Side-chain variants of a minibinder against bacterial ribonuclease H

This site on bacterial ribonuclease H posed a problem of mixed chemistry: aromatic surfaces, a cluster of carboxylates and scattered basic side chains all had to be met by one 85-residue helical binder. All structures and binding effects reported here came from computation rather than experiment.

Target sequence: MKSHATFVFADGACSGNPGPGGWGVIIATPDGQVVELGGHEPETTNNRMELTAVGKALRHLEATPGPLHIHTDSTYVIQGITRWAFGWSKRGWKTADGKEVANTAYWKRLMALLAQRKQVHTGEAAAVEWHYVRGHVGVPGNERVDAIAVSFSRGKGQRLYTGALSTYEVDIHDVPEDTSVPEESPKQREAKAKAHSYLSQVGRSVKRHATWAACERRVKGVSDARFKKTRSAEDEAQILDDWGVRPEDVQSED

Starting binder: SLTVEDVKEVIKEIDSNDKEAFVELKWIVRSFEMSDLTDDDQEEIMERLSAVFSKDIAKRLFLLLINGFEEDLLKLTEEKIEELN

Predicted complex (target, then binder):
């Protein structure tokens, strides 16, 4: 049990995508107090509710010194906060293909709340730790916050607890020792060697693409289309030869 | 740890009559196979899964992909598409 930290569980739910949604939060502070929060959104998505739940927790805790231990079963939130959001911010919230990052307004709001904590608090008091917990495996705080979120997504909301930890029926500090963020193995990332190019063939027309997204757009849903990832200029030449296609007949699409 | 049985379980939980969902899953898995697994690639995969599947199913599919079960997922997904023809 980490007695000096504020424990937070956050979860979102949506009964459609898009559709009616709900969010839930549980906060247990070191002084032995527990607060449950929750709310409804009539037209939203699961990922938006996951972001909203965390944002609501951070807003409630604005003046509360950390460390904050935020637990969620959302890989979307965890991956975004710990890995993706910094890059998105540097690139003006665009993907490599120039599309706007999904839920940019929600991400910007969340990042602003985190930045505000660093302005209001210093050192350990500003710290926020992100903890991944698996859903549906008996983590009591996560099960309770899921129930809150689901109840609000259905428009009925559950009664929300506010009171002492000693009378709280959920074992909020019962968490796995390993709450690390899921990551691909280093060997799997190495096995996915960087592409030299992507080739597509539709009918007699062959194109070279710099990205899989461009190649996929051409071949998805097209009968008898062919496609291949190439590993080098030599590999590309071999694949074209296998297809019976002369290199000068390939069109480039950047 | 994750196994092939986890692949079978998640596939069984998808609506067995939703051919479009399985077709989209097939292309999401192919996108994972073809990608360089950059942060942008992974975000795109998660967004595509979230657009098609429930929160729980999308999460389980993503975890299976990053743990190296893309071939098993593709095989069973293509089998489901064939059954619906």

In the starting model, binder helix 2 lay against target Trp212 and Phe227, helix 3 crossed target Tyr76, Trp84 and Trp88, and helix 4 directed Lys55 into the target's acidic cluster. Each design was made from, and compared with, the parent sequence, meaning the best binder up to that point. All mutations were in the binder.

1. Following Ser35→Thr, the binder was predicted to bind about as strongly as before. This loop residue hydrogen-bonded to target Lys229 through its backbone with either side chain. Threonine added packing on target Trp212 without evident benefit and was not retained.

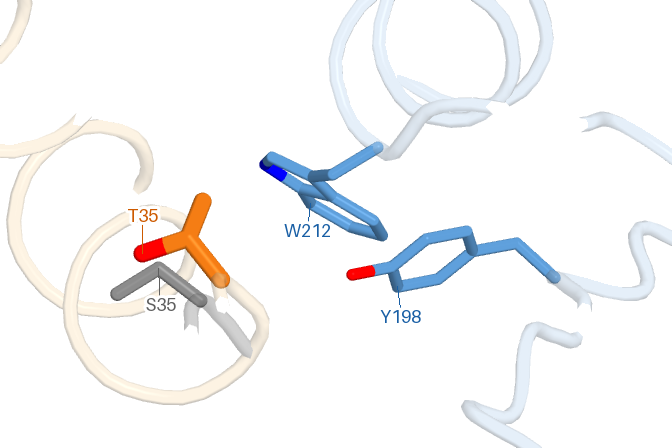
Ser35→Thr near target Tyr198 and Trp212, with the old side chain gray, the new one orange and target residues blue. In every panel, a dashed line is a polar contact in that particular model; only those that persist from model to model count as bonds in the text.

2. What Asp40→Leu + Glu43→Arg did to predicted binding was weaken it. In helix 3, Asp40 had formed a salt bridge with target Arg91 and a hydrogen bond to the target Ala96 backbone, while Glu43 had rested on target Trp84 and Trp88. Leucine could make neither polar bond, but the variant could not be placed reliably, and neither mutation could be singled out.

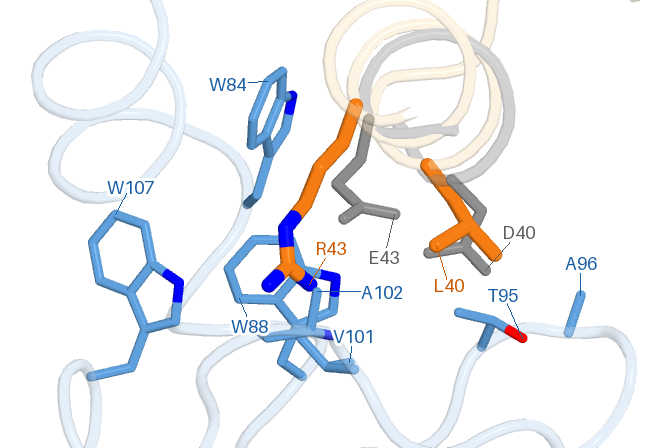
Asp40→Leu + Glu43→Arg, overlaid on the parent pose, near target Trp84, Trp88, Thr95 and Ala96.

3. In our computational screen, Arg30→Ile was predicted to strengthen binding. Arginine in helix 2 had touched only target Phe227, whereas isoleucine also reached target Trp212. A branched hydrocarbon probably suited these rings better than a flexible, charged side chain. This design became the parent sequence.

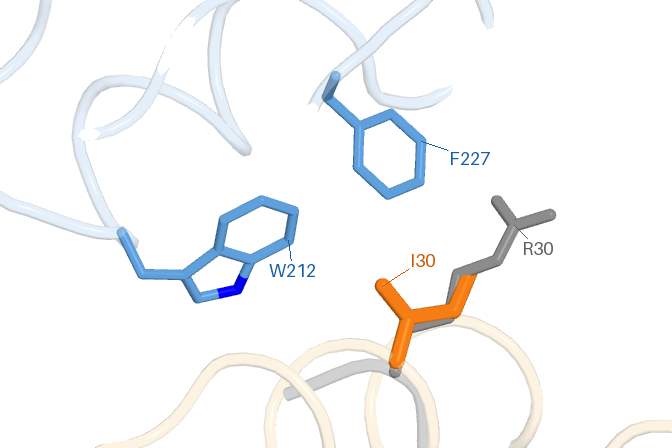
Arg30→Ile beside target Trp212 and Phe227.

4. With Phe32→Leu + Asp40→Phe engineered into it, the binder was predicted to be a looser partner. Phe32 in helix 2 had packed against target Gln188 and Lys192; leucine only grazed the former. Phe40 met target Trp88, Thr95 and Val101 but gave up aspartate's polar bonds to target Trp88, Arg91 and Ala96. The binder shifted, and its Asp39 lost a salt bridge to target Arg83. Either mutation could have been responsible.

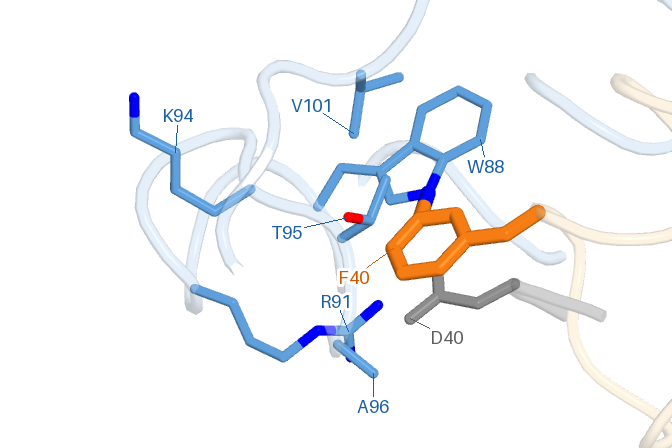
Asp40→Phe among target Trp88, Arg91, Thr95 and Val101.

5. As far as predicted binding went, Ile66→Tyr was neutral. Both side chains, in helix 4, lay along target Pro182, Glu183 and Glu184. Tyrosine gained hydrogen bonds to target Arg83 and the Glu184 backbone but lost a backbone pairing with target Ser185, perhaps an even exchange. Isoleucine was kept.

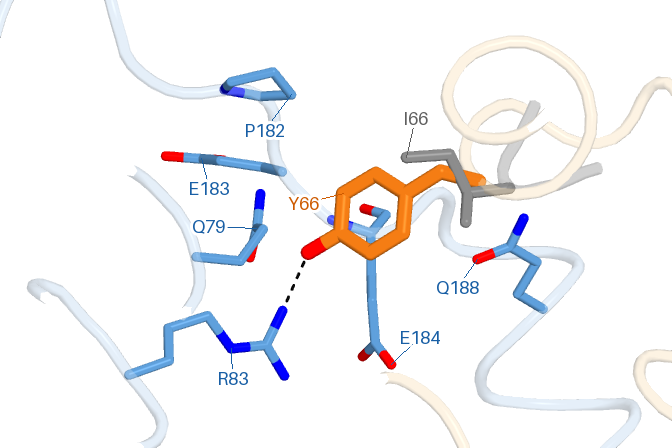
Ile66→Tyr near target Arg83, Pro182, Glu183 and Glu184.

6. Following Glu43→His, the binder was predicted to bind far more strongly. Histidine preserved the packing on target Trp84 and Trp88, extended it to target Tyr76 and Ala102, and hydrogen-bonded to that tyrosine. The gain could have reflected these contacts or the removal of an unpaired carboxylate from aromatic surroundings. His43 joined Ile30 in the parent sequence.

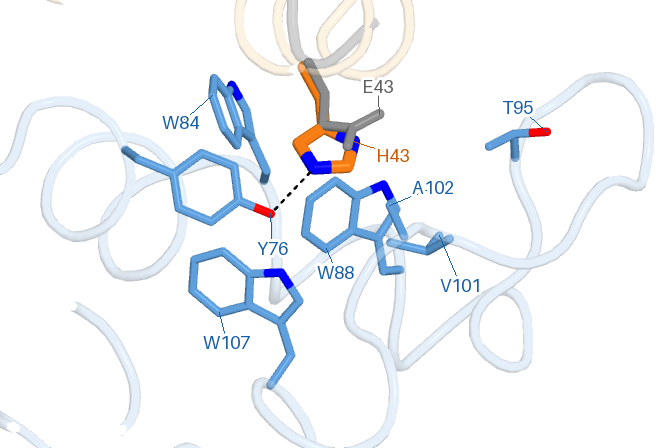
Glu43→His among target Tyr76, Trp84, Trp88 and Ala102.

7. What Trp27→Asp did to computed binding was weaken it greatly. The indole in helix 2 had covered target Trp212, Glu216, Val219, Lys220 and Phe227. Aspartate offered only a salt bridge to target Lys220, while binder Glu24 and Arg48 lost their own bridges. An ion pair apparently could not replace so broad a packing surface.

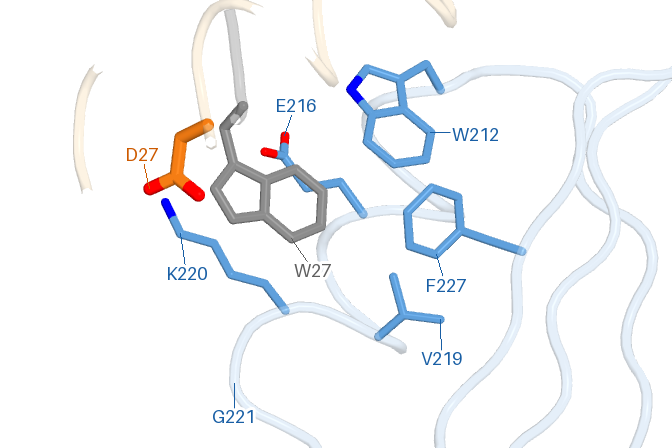
Trp27→Asp near target Trp212, Glu216, Lys220 and Phe227.

8. In our computational screen, Trp27→Glu + Arg48→Trp was predicted to weaken binding severely. The pair removed both the helix 2 indole and the helix 3 arginine that had paired with target Glu216. No dependable model of the complex emerged. Loss of Trp27 was a plausible cause, given design 7, although the effect at position 48 was not separated.

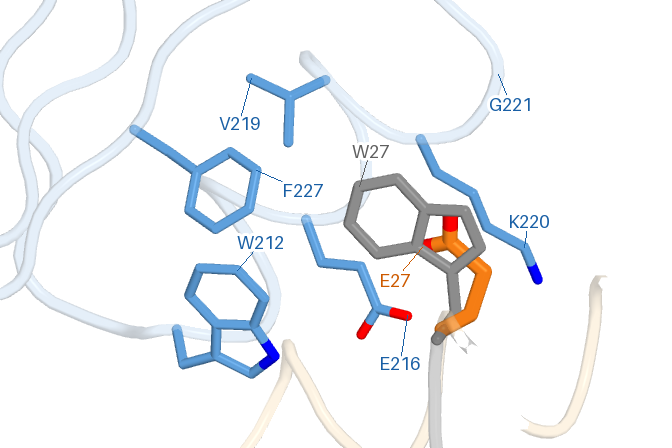
Trp27→Glu, overlaid on the parent pose, near target Trp212, Val219 and Phe227.

9. Once Asp40→Glu + Asp56→Lys was introduced, the target was expected to find the binder a much looser partner. Glu40 still hydrogen-bonded to the target Ala96 backbone and added a bond to target Thr95, but no longer engaged target Arg91 or Trp88. In helix 4, Lys56 packed against target His136, which aspartate had only brushed. The longer acid may have fitted poorly, but the charge reversal could also have contributed.

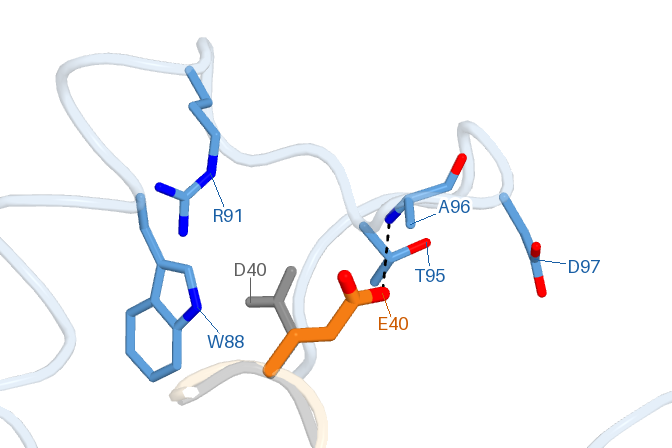
Asp40→Glu near target Trp88, Arg91, Thr95 and Ala96.

10. As far as modelled binding went, Lys59→Asn + Asn67→Lys was beneficial. In helix 4, Lys59 had leaned on target Thr75 and Tyr132; asparagine hydrogen-bonded to the target backbone at Asp73 and Thr75 and to the Thr75 side chain. Asn67 had lacked a stable partner, whereas lysine reached the backbone of target Glu183. The short amide and long amine each seemed to fit the distance available, and the credit could not be divided. Both entered the parent sequence.

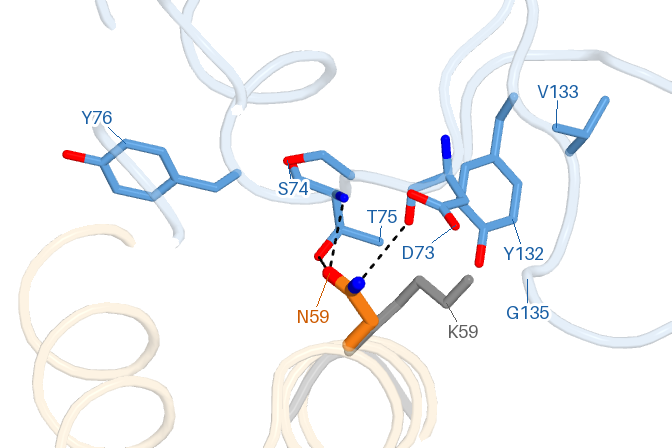
Lys59→Asn near target Asp73, Thr75 and Tyr132.

11. Following Phe32→Thr, the binder was predicted to bind far more weakly. Phenylalanine had rested on target Gln188, with its backbone bonded to target Lys192; threonine held no persistent contact. Binder Ser31 also lost its hydrogen bonds to target Trp212 and Glu216, and binder Glu24 its bridge to target Lys220, suggesting that the ring helped seat helix 2 as a whole.

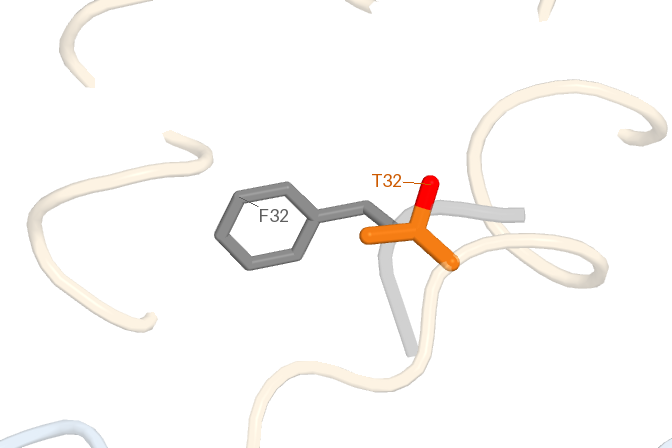
Phe32→Thr, with the parent binder overlaid on the new pose.

12. What Asp56→Glu did to predicted binding was leave it essentially as it was. Glutamate added a hydrogen bond to target His136 but brought its charge close to target Asp146. The two effects may have cancelled, and aspartate was kept.

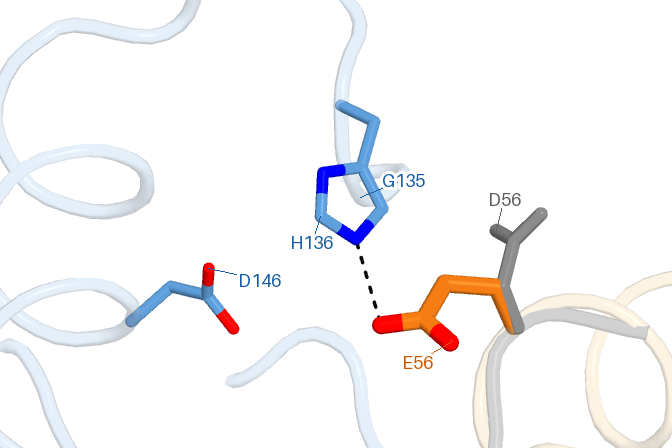
Asp56→Glu near target Gly135, His136 and Asp146.

13. In our computational screen, Arg48→Lys + Asn59→Leu was predicted to weaken binding sharply. Leucine could not reproduce asparagine's side-chain hydrogen bonds to target Asp73 and Thr75, while lysine kept the charge but not the shape of the arginine paired with target Glu216. The variant's placement was uncertain, so either explanation remained tentative.

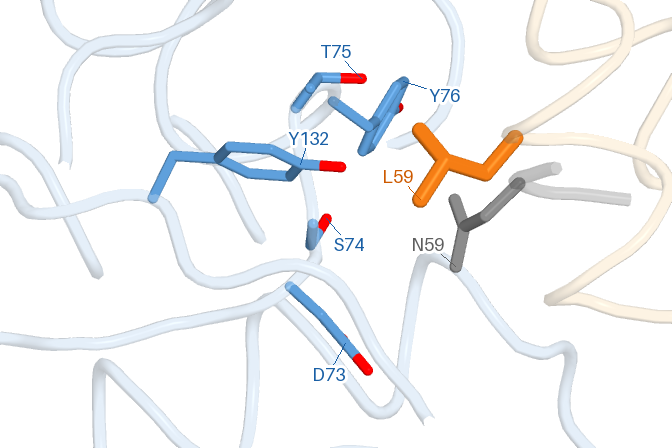
Asn59→Leu near target Asp73, Ser74 and Thr75.

14. With Asp36→His built in, the binder was modelled as a looser partner. This loop position kept its contacts with target Lys194 and Ala195 but traded a salt bridge with target Lys229 for a hydrogen bond to target Tyr198. Between two lysines, a negative charge was probably worth more.

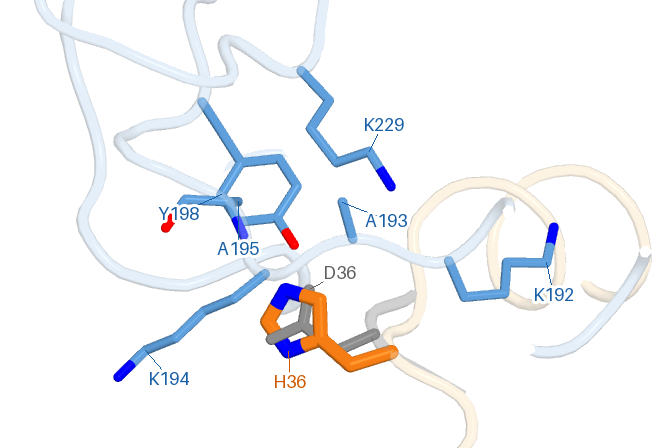
Asp36→His near target Lys194, Tyr198 and Lys229.

15. As far as computed binding went, Asp39→Glu was neutral. The longer acid in helix 3 stayed against target Trp84 but lost the salt bridge to target Arg83, while the binder Met34 backbone gained a bond to target Lys229. The bridge thus appeared dispensable or compensated. The mutation was not adopted.

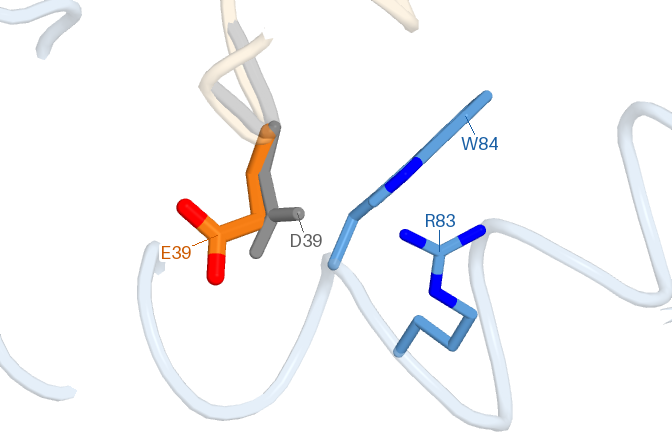
Asp39→Glu beside target Arg83 and Trp84.

16. Following His43→Met, the binder was expected to bind about as strongly as before. Methionine lay on target Trp84 and Trp88 without histidine's contacts to target Tyr76 and Ala102. The original glutamate had touched the same tryptophans, so the gain in design 6 probably owed more to removing the charge than to adding a hydrogen bond. Histidine remained in the parent sequence.

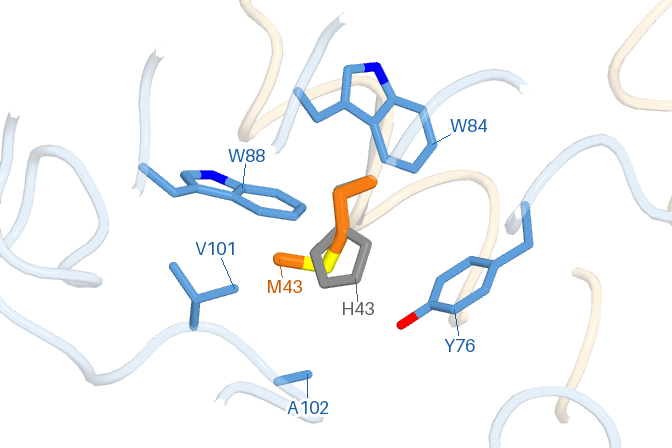
His43→Met among target Tyr76, Trp84 and Trp88.

17. What Phe32→Tyr + His43→Glu did to predicted binding was weaken it greatly. No reliable arrangement of the complex was obtained. Returning a carboxylate to the target's Trp84 and Trp88 surface was a likely cause, in keeping with design 6. The effect of adding a hydroxyl to the ring that had met target Gln188 remained unresolved.

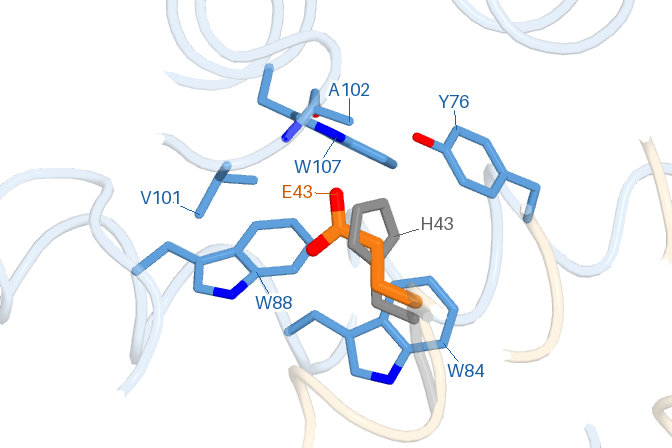
His43→Glu, overlaid on the parent pose, near target Tyr76, Trp84 and Trp88.

18. In our computational screen, Glu47→Met + Glu70→Asp was predicted to leave binding about unchanged. Met47 in helix 3 kept the packing on target Tyr76 without the hydrogen bond, and Asp70 in helix 5 preserved the bond to target Gln188. Packing may have sufficed at position 47. Neither mutation was carried forward.

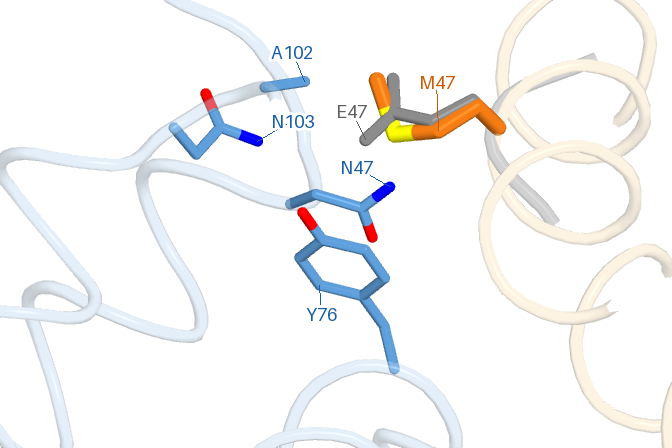
Glu47→Met near target Asn47, Tyr76 and Ala102.

The best binder overall was design 10, which carried Arg30→Ile + Glu43→His + Lys59→Asn + Asn67→Lys. It was predicted to bind far better than the starting sequence, and its interface was modelled with confidence.

Final binder: SLTVEDVKEVIKEIDSNDKEAFVELKWIVISFEMSDLTDDDQHEIMERLSAVFSKDIANRLFLLLIKGFEEDLLKLTEEKIEELN

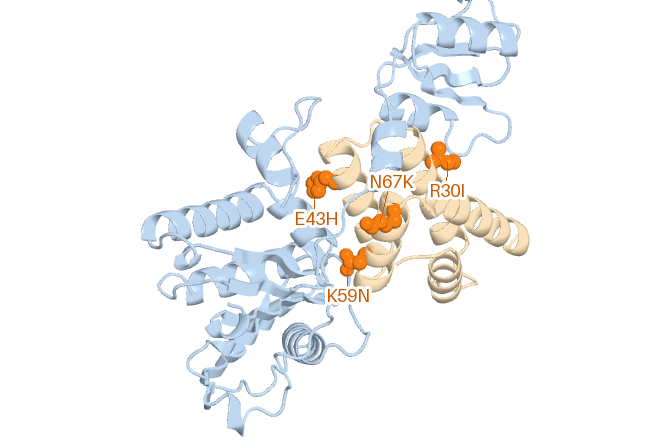
The final complex, with the target pale blue, the binder pale orange and side chains that differ from the start as orange spheres.

Taken together, the predictions favored uncharged side chains against the target's aromatic surfaces: binder Trp27 and Ile30 on target Trp212 and Phe227, and histidine or methionine at binder position 43 on target Trp84 and Trp88. Binder Phe32, against target Gln188, appeared to steady helix 2. Acids at position 27 or 43 and threonine at position 32 were strongly disfavored.

At the polar parts of the site, the predictions favored matched charge and reach: binder Asp36 opposite target Lys229 and, on the evidence of paired mutations only, binder Asp40 opposite target Arg91, binder Arg48 opposite target Glu216, and binder Asn59 and Lys67 donating hydrogen bonds to the target backbone. Binder Lys55 paired with target Asp11, Glu50, Asp73 and Asp146 in the starting and final models but was never varied. Binder positions 35, 39, 47, 66 and 70 tolerated the substitutions tried, as position 56 did glutamate. An extra hydrogen bond did not reliably improve predicted binding, and every design that replaced Asp36, Asp40, Arg48 or Asn59 fared worse.